Client: The target is the ribosomal processing cysteine protease Prp from Phascolarctobacterium: MVSVDLFRNRQGMITGYKVSGHAGYSEEGSDIVCSAVSALTQAPLLGLEKHLKLNPSYVVNQEDGIFEVALNSAPTDLTEAILQTMIYGVESIARQCPQYVRIQEHRR

The starting antibody Fv, numbered sequentially along each chain, is: VH: QVQLVQSGAEVKKPGASVKVSCKAFGYTFTKRAIHWVRQAPGQGLEWVGWINPKSGGTRYAQKFQGRVTMTRDTSISTAYMELSRLRSDDTAVYYCARGGKGMFWAFNSWGQGTMVTVSS VL: DIQMTQSPSSVSASVGDRVTIACQASQYVLIFLNWYQQRPGKAPQLLIYAVRLRQSGVPSRFSGSGSGTDFTLTINSLQPEDFATYYCQQDFIGALTFGGGTKLEIK

A model of the two together, with the target as the first chain:
């Protein structure tokens, strides 16, 4: 199962997210879902870095299969648009494949 | 500590097959994919494919489709790569490597390599 | 398949020099970009993963950078043990590919 954890501030704006779970295996169904979640959760870095000229941080723990992103700056309508697009995609996958993907929210 | 130990060098004739083994130590064998990478003498690295040791599921590079078979025996924590219909240009060192967890598959542990020589 | 193009194919440099090695992907690979070092007669070793993250035990003189399709490995203050071949590698979707390698030779 791949878990996507969303972190929001008191205003409800997304400040970061964490992707974790057991997705390094090649089961036919898992491989497709992991690739989709991987693309959706990494594409925001391009929007944030190349388009918005921001400096988000990320951490990758290869041994535990953890990928975490933090904005490092105050959220804006533009960062929300990028990150909310990711969330809609992950939610669609989680609804169709709940045995493979879940999404959870946290206040920070 | 993680260790991957491969079988010894092989000399084969064109048209034959070779089966290389890779025994894993220091981690739960079924928890990580095993990749195979080859390197012809004086050449670069070429990915051959990977196997999921838990399910036995595989993926092969297009170049090797139809000639490579990857298997494993979970009771002895060993992965295998078999290459058939060998040609002289299959002469290479064959490495097994372990990927990371999740969506990140950087090869942080490598076997010592197995030289396969195909000569007519 | 995603083609990975490294340049230069070889470079001659002296101890203490700064060297940069370029790697270009034929399409976006996001952060799925790794660098390996291979010393003569040895298996490759992971240097950098996820574009810019150093593997444990790798000296700080090694750094990775880039985004999208264009990536670089930089070695500051070259040491004698750094004369080796360097490979970039993408692991974006399913099938993995390596760059052609860059051989770093002593001058």
């Amino acid at each position: 199962m791949v878990s996507v954890d969303l972190f929001r501030n008191r205003q409800g704006m997304i400040t970061g997210y964490k992707v974790s779970g057991h997705a390094g295996y090649s089961e036919e169904g898992s491989d497709i879902v992991c690739s989709a979640v991987s693309a959706l959760t990494q594409a925001p870095l391009l929007g944030l870095e190349k388009h918005l000229k921001l400096n988000p941080s990320y951490v990758v723990n290869q041994e535990d299969g953890i990928f975490e992103v933090a904005l490092n700056s105050a959220p804006t309508d533009l960062t929300e648009a990028i990150l909310q697009t990711m969330i809609y995609g992950v939610e669609s996958i989680a609804r169709q494949c709940p045995q493979y993907v879940r999404i959870q929210e946290h206040r920070r | 500590q993680v260790q991957l130990v491969q079988s010894g060098a092989e000399v084969k004739k064109p048209g034959a097959s070779v089966k290389v083994s890779c025994k894993a130590f220091g981690y739960t064998f079924t928890k990580r994919a095993i990749h195979w990478v080859r390197q012809a003498p004086g050449q670069g690295l070429e990915w051959v494919g990977w196997i999921n040791p838990k399910s036995g599921g595989t993926r092969y590079a297009q170049k090797f489709q139809g000639r490579v078979t990857m298997t494993r025996d979970t009771s002895i924590s060993t992965a295998y790569m078999e290459l058939s219909r060998l040609r002289s240009d299959d002469t290479a060192v064959y490495y097994c490597a372990r990927g990371g967890k999740g969506m990140f598959w950087a090869f942080n542990s490598w076997g010592q390599g197995t030289m396969v020589t195909v000569s007519s | 398949d995603i083609q990975m193009t490294q340049s230069p194919s070889s470079v001659s440099a002296s101890v203490g020099d700064r060297v940069t090695i370029a790697c270009q992907a034929s399409q976006y690979v996001l952060i799925f970009l790794n660098w390996y070092q291979q010393r003569p007669g040895k298996a490759p070793q992971l240097l950098i993963y996820a574009v810019r993250l150093r593997q444990s035990g790798v000296p700080s003189r090694f750094s990775g950078s880039g985004s999208g399709t264009d990536f670089t490995l930089t070695i500051n203050s070259l040491q004698p043990e750094d004369f080796a071949t360097y490979y970039c590698q993408q692991d974006f979707i399913g099938a993995l590919t390596f760059g052609g390698g860059t051989k770093l030779e002593i001058k």

Consultant: Every structure and outcome here is a computed prediction, with nothing measured in a lab.

Client: Light Ile93 only grazes target Ser35. True or false: Ile93→Val strengthens binding.

Consultant: False; predicted binding is essentially unchanged. Valine makes no lasting contact, but there is probably little to lose here. The start remains the working design.

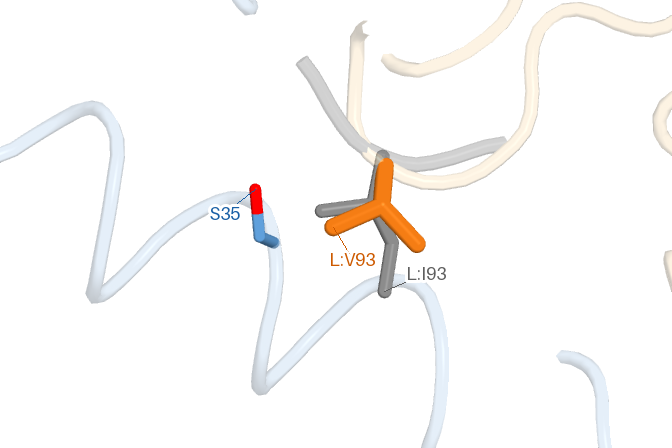
Light Ile93→Val beside target Ser35, with the old side chain gray, the new one orange and the target blue. Here and below, any dashes link polar atoms that lie close in one sampled model; the text counts only contacts that most of the models share.

Client: Heavy Arg32 lies against target Glu63, forming a salt bridge and a hydrogen bond to its backbone. Does Arg32→Lys raise, lower or preserve binding?

Consultant: It is predicted to preserve it. Lysine, also positive, keeps the bridge and the bond, which may explain the tie. Arginine stays.

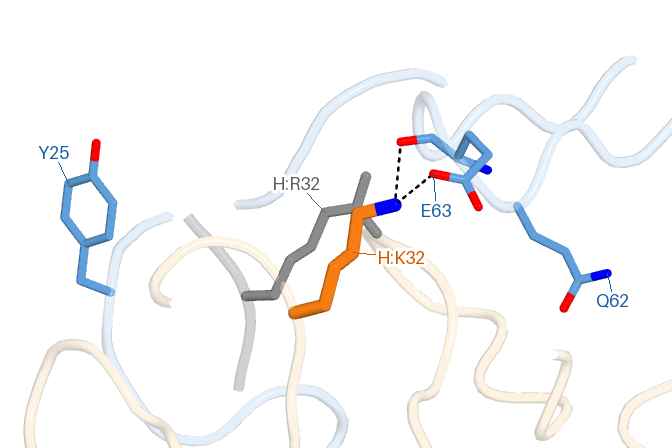
Heavy Arg32→Lys with target Tyr25, Gln62 and Glu63.

Client: Light Ile31 touches target Gln42, Leu45, Tyr58 and Phe67, and its backbone hydrogen-bonds to Gln42. After Ile31→Leu, is binding tighter or looser?

Consultant: Apparently neither, as modelled. Leucine, equally large and hydrophobic, makes the same contacts and seems to add nothing. It is not kept.

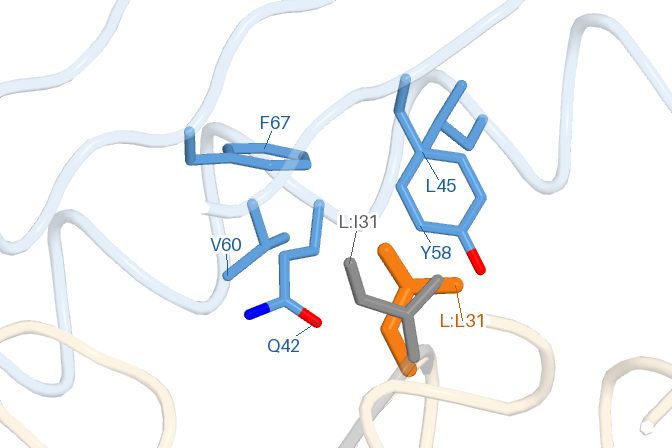
Light Ile31→Leu among target Gln42, Leu45, Tyr58 and Phe67.

Client: Light Leu53 rests on target Tyr58 and Val60. True or false: Leu53→Pro strengthens binding.

Consultant: False; computed binding is about the same. Proline merely brushes Val60, so leucine's packing on this target strand may be dispensable, or new heavy-chain contacts with target Tyr25 and Gln42 may compensate. Leucine stays.

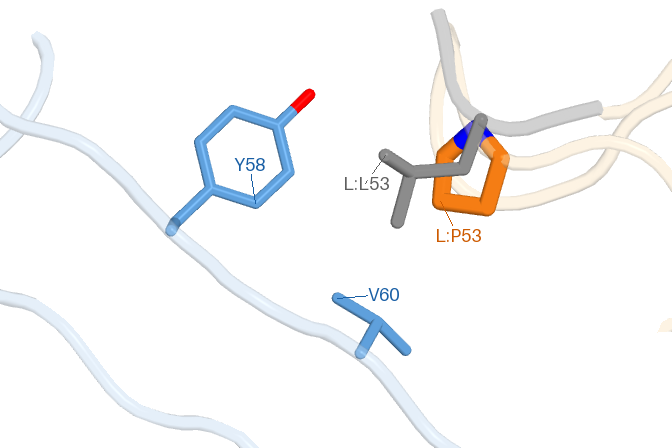
Light Leu53→Pro beside target Tyr58 and Val60.

Client: Consider heavy Lys101→Arg. The lysine touches target Glu63 and Asp64 and shares a backbone hydrogen bond with Gln62. Does binding rise, fall or hold?

Consultant: It is expected to hold. Arginine trades Asp64 for packing and a hydrogen bond with target His22. The backbone bond survives, and perhaps matters more than either side chain. Lysine stays.

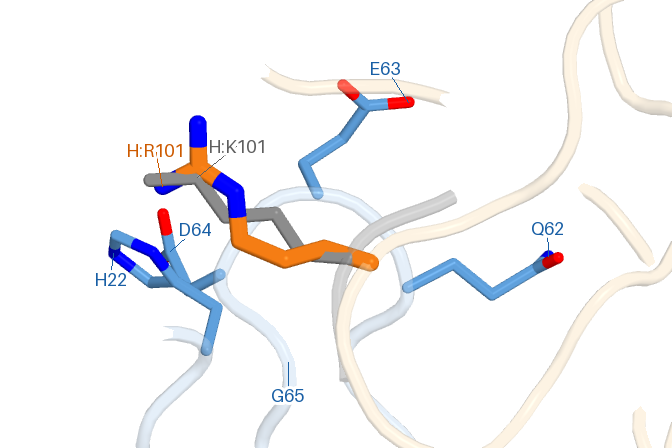
Heavy Lys101→Arg with target His22, Gln62, Glu63 and Asp64.

Client: Back to light Ile31, against target Gln42, Leu45, Tyr58 and Phe67. After Ile31→Tyr, does the antibody bind more or less avidly?

Consultant: More avidly, the prediction says, and this becomes the working design. Tyrosine keeps the backbone bond to Gln42 and the packing against Leu45 and Tyr58. It leaves Phe67 but reaches Leu46 and Glu49 on the target helix, hydrogen-bonding to Glu49. The larger ring probably fits better between helix and strand.

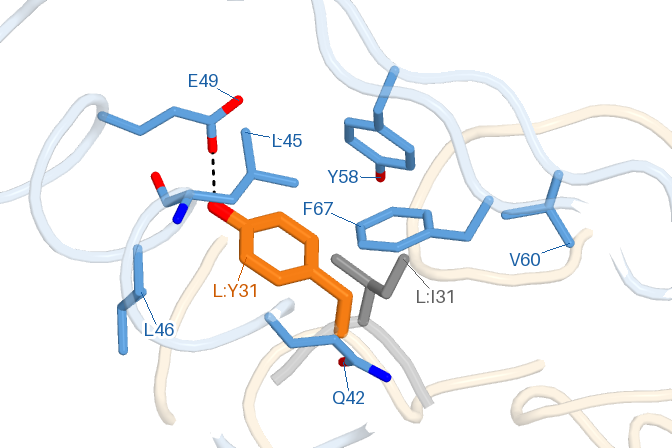
Light Ile31→Tyr among target Gln42, Leu45, Leu46, Glu49 and Tyr58.

Client: Heavy Trp105, in CDR-H3, has no stable contact with the target. True or false: Trp105→Tyr strengthens binding.

Consultant: False; predicted binding hardly moves. Tyrosine lies against target Tyr25 and hydrogen-bonds to it, so the contacts do not explain the tie. Tryptophan stays.

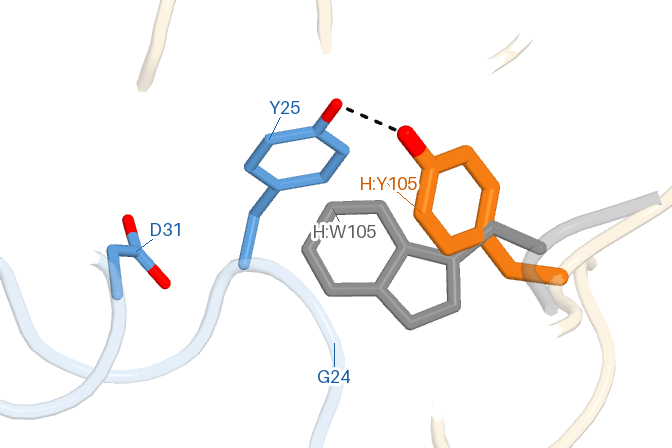
Heavy Trp105→Tyr near target Gly24, Tyr25 and Asp31.

Client: Consider heavy Arg32→Gln, where arginine has its salt bridge and hydrogen bond to target Glu63. Does that raise, lower or preserve binding?

Consultant: Preserves it, in the model. Glutamine has no persistent target contact, which suggests the salt bridge contributes little overall. The working design is unchanged.

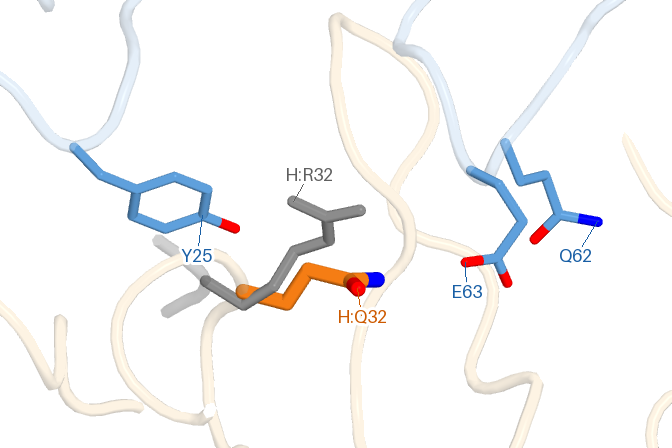
Heavy Arg32→Gln with target Tyr25, Gln62 and Glu63.

Client: Light Leu53 still sits on target Tyr58 and Val60. After Leu53→Arg, is binding stronger or weaker?

Consultant: Weaker, by prediction, so leucine stays. Arginine keeps Tyr58 but loses Val60. Since proline gives up packing without a penalty, the likelier cost is placing a long, charged side chain on a hydrophobic patch.

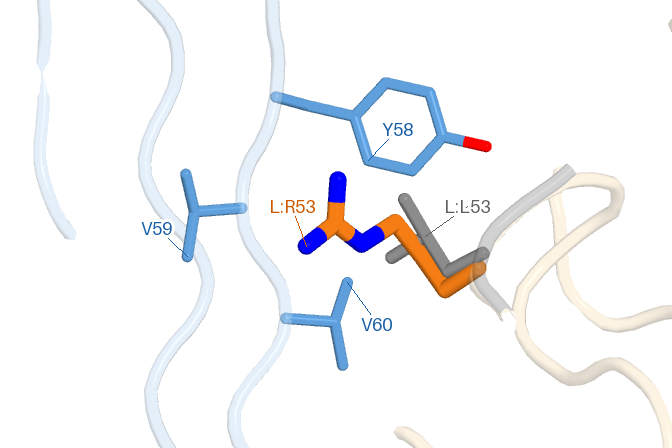
Light Leu53→Arg beside target Tyr58, Val59 and Val60.

Client: Heavy Ser55 touches target Glu27 and hydrogen-bonds to it. True or false: Ser55→Met strengthens binding.

Consultant: False; modelled binding stays level. Methionine lacks the hydroxyl and only skims target Tyr25, Ser26 and Glu27, so that bond appears to matter little. Serine stays.

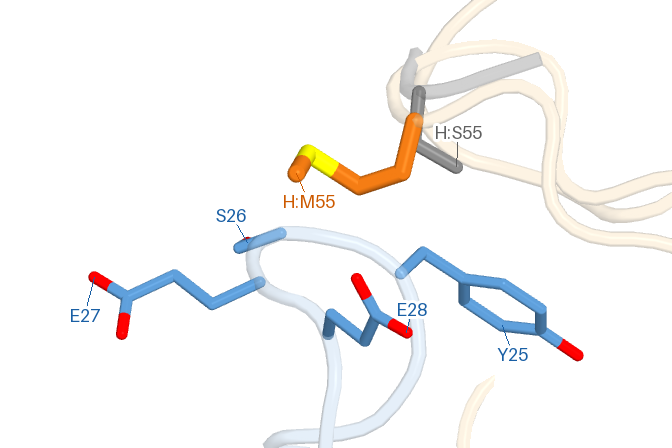
Heavy Ser55→Met near target Tyr25, Ser26 and Glu27.

Client: Consider heavy Arg32→Phe, again replacing the arginine paired with target Glu63. Does binding rise, fall or hold?

Consultant: It is predicted to rise, and the mutation joins the working design. Phenylalanine lies against Glu63. Target Gln62 gains hydrogen bonds with heavy Asn108 and the heavy Ala106 backbone, while losing one with light Gln55. Removing the charge with glutamine brings no gain, so the ring's packing or the rearrangement around Gln62 is probably responsible.

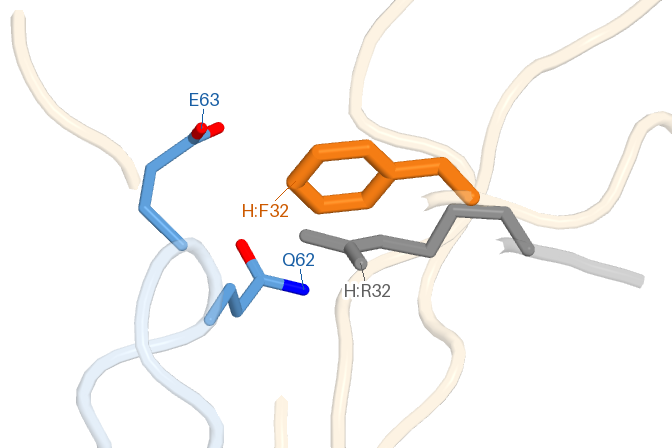
Heavy Arg32→Phe with target Gln62 and Glu63.

Client: Light Phe32 leans on target Gln42. After Phe32→Asn, does the antibody bind more or less avidly?

Consultant: More avidly, as computed, making this the working design. Asparagine hydrogen-bonds to Gln42, and a small amide plausibly suits that polar side chain better than a ring does. The gain comes although heavy Met103 loses touch with Gln42 and heavy Ala106 loses its bond to target Gln62.

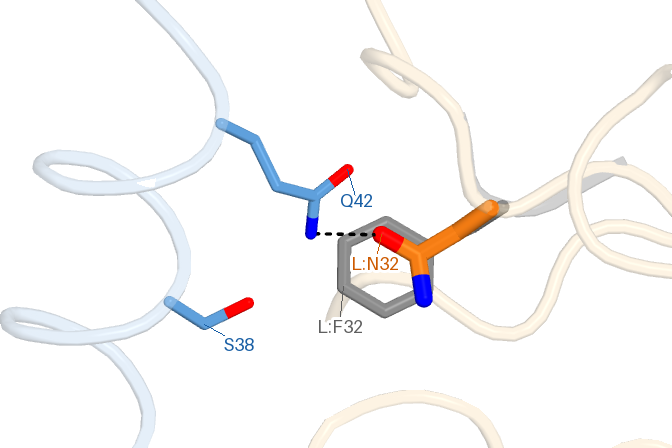
Light Phe32→Asn beside target Ser38 and Gln42.

Client: Heavy Trp105 still has no regular partner on the target. True or false: Trp105→Tyr strengthens binding in this design.

Consultant: False; predicted binding is again much the same. Tyrosine meets target Tyr25, now without the hydrogen bond, and that contact seems to offer little. Tryptophan stays.

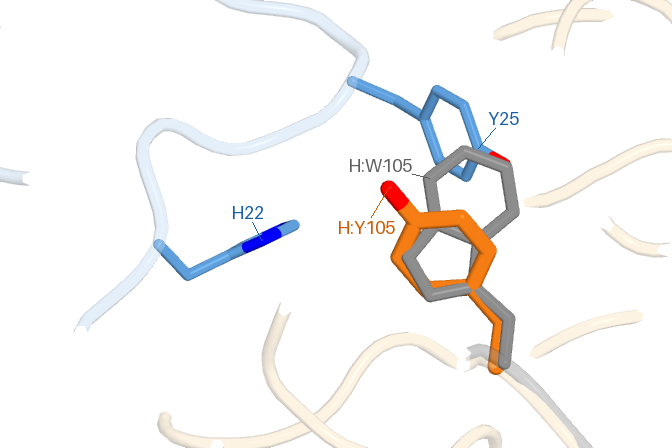
Heavy Trp105→Tyr near target His22 and Tyr25.

Client: Consider heavy Phe107→Leu, at a position with no sustained target contact. Does it raise, lower or preserve binding?

Consultant: It is expected to preserve it. Leucine is also out of reach, and the loop apparently tolerates a smaller hydrophobic residue. Phenylalanine stays.

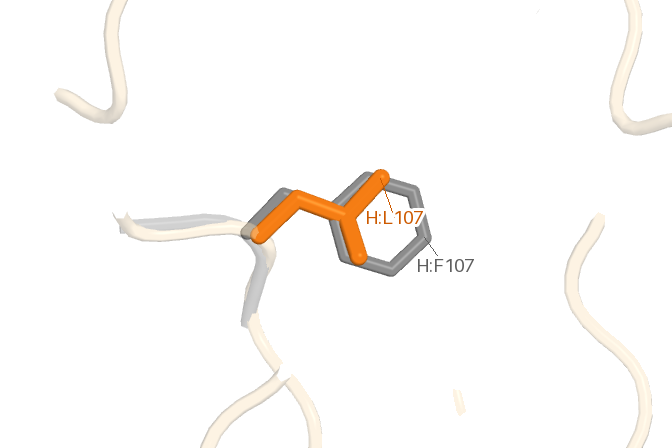
Heavy Phe107→Leu, with no target residue close enough to draw.

Client: Heavy Ala106 just brushes target Gln62. After Ala106→Val, is binding tighter or looser?

Consultant: Neither, according to the prediction. Valine's contact is just as faint, so its extra bulk seems to go unused. Alanine stays.

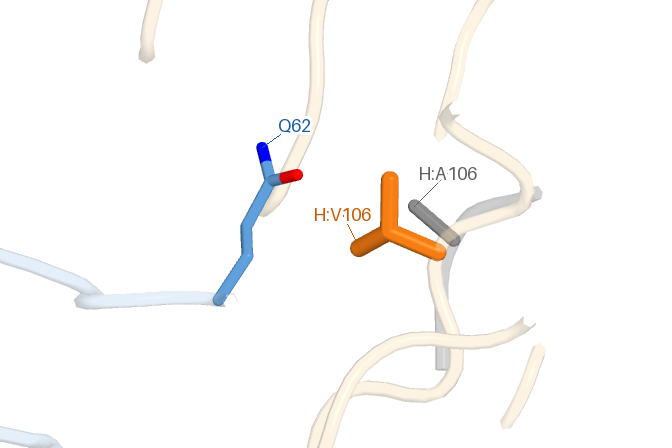
Heavy Ala106→Val beside target Gln62.

Client: Light Tyr31 touches target Leu45, Leu46, Glu49 and Tyr58, with hydrogen bonds to Gln42, Glu49 and the Leu45 backbone. True or false: Tyr31→Phe strengthens binding.

Consultant: False; computed binding is essentially unchanged. Phenylalanine keeps the backbone bond to Gln42 and fits against Gln42, Leu45, Leu46 and Tyr58. Losing the other bonds costs little, suggesting that the ring matters more than the hydroxyl. Tyrosine stays.

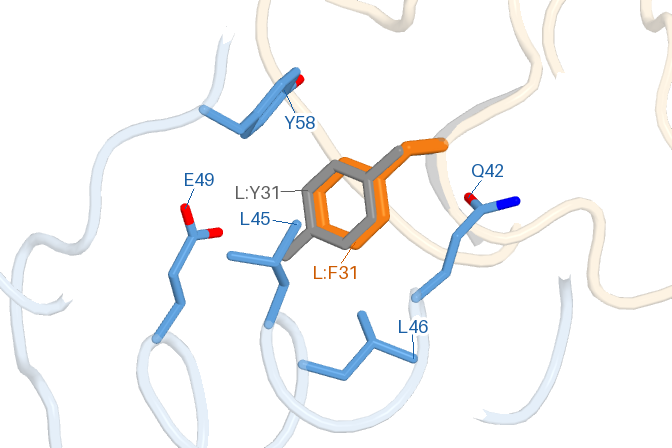
Light Tyr31→Phe among target Gln42, Leu45, Leu46, Glu49 and Tyr58.

Client: Which design is best overall?

Consultant: The one combining light Ile31→Tyr, heavy Arg32→Phe and light Phe32→Asn. It is predicted to bind far better than the start, with a confidently modelled interface: VH: QVQLVQSGAEVKKPGASVKVSCKAFGYTFTKFAIHWVRQAPGQGLEWVGWINPKSGGTRYAQKFQGRVTMTRDTSISTAYMELSRLRSDDTAVYYCARGGKGMFWAFNSWGQGTMVTVSS VL: DIQMTQSPSSVSASVGDRVTIACQASQYVLYNLNWYQQRPGKAPQLLIYAVRLRQSGVPSRFSGSGSGTDFTLTINSLQPEDFATYYCQQDFIGALTFGGGTKLEIK

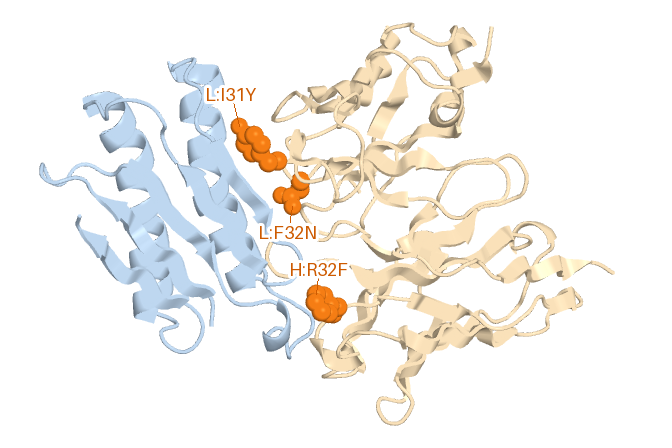
The whole final complex, with the target pale blue, the binder pale orange and side chains that differ from the start as orange spheres.

Client: What does this target want from a binder?

Consultant: The predictions favor an aromatic ring at light 31, against target Leu45, Leu46 and Tyr58, and a small hydrogen-bonding side chain at light 32, facing target Gln42. At heavy 32, beside target Glu63, they prefer phenylalanine to a complementary charge.

The modelled interface also rests on residues these designs never vary. Heavy Met103 and Phe104 supply hydrophobic packing around target Phe67, and light Tyr28 and Leu30 cover target Leu46. Light Tyr49 and Ala50 hydrogen-bond to the target strand, while heavy Arg98 and light Arg52 form salt bridges with target Glu63 and Glu49, respectively.

Extra contacts with target His22 or Tyr25 bring no predicted gain. The change to avoid is arginine at light 53, where the predictions favor a nonpolar residue over target Tyr58 and Val60.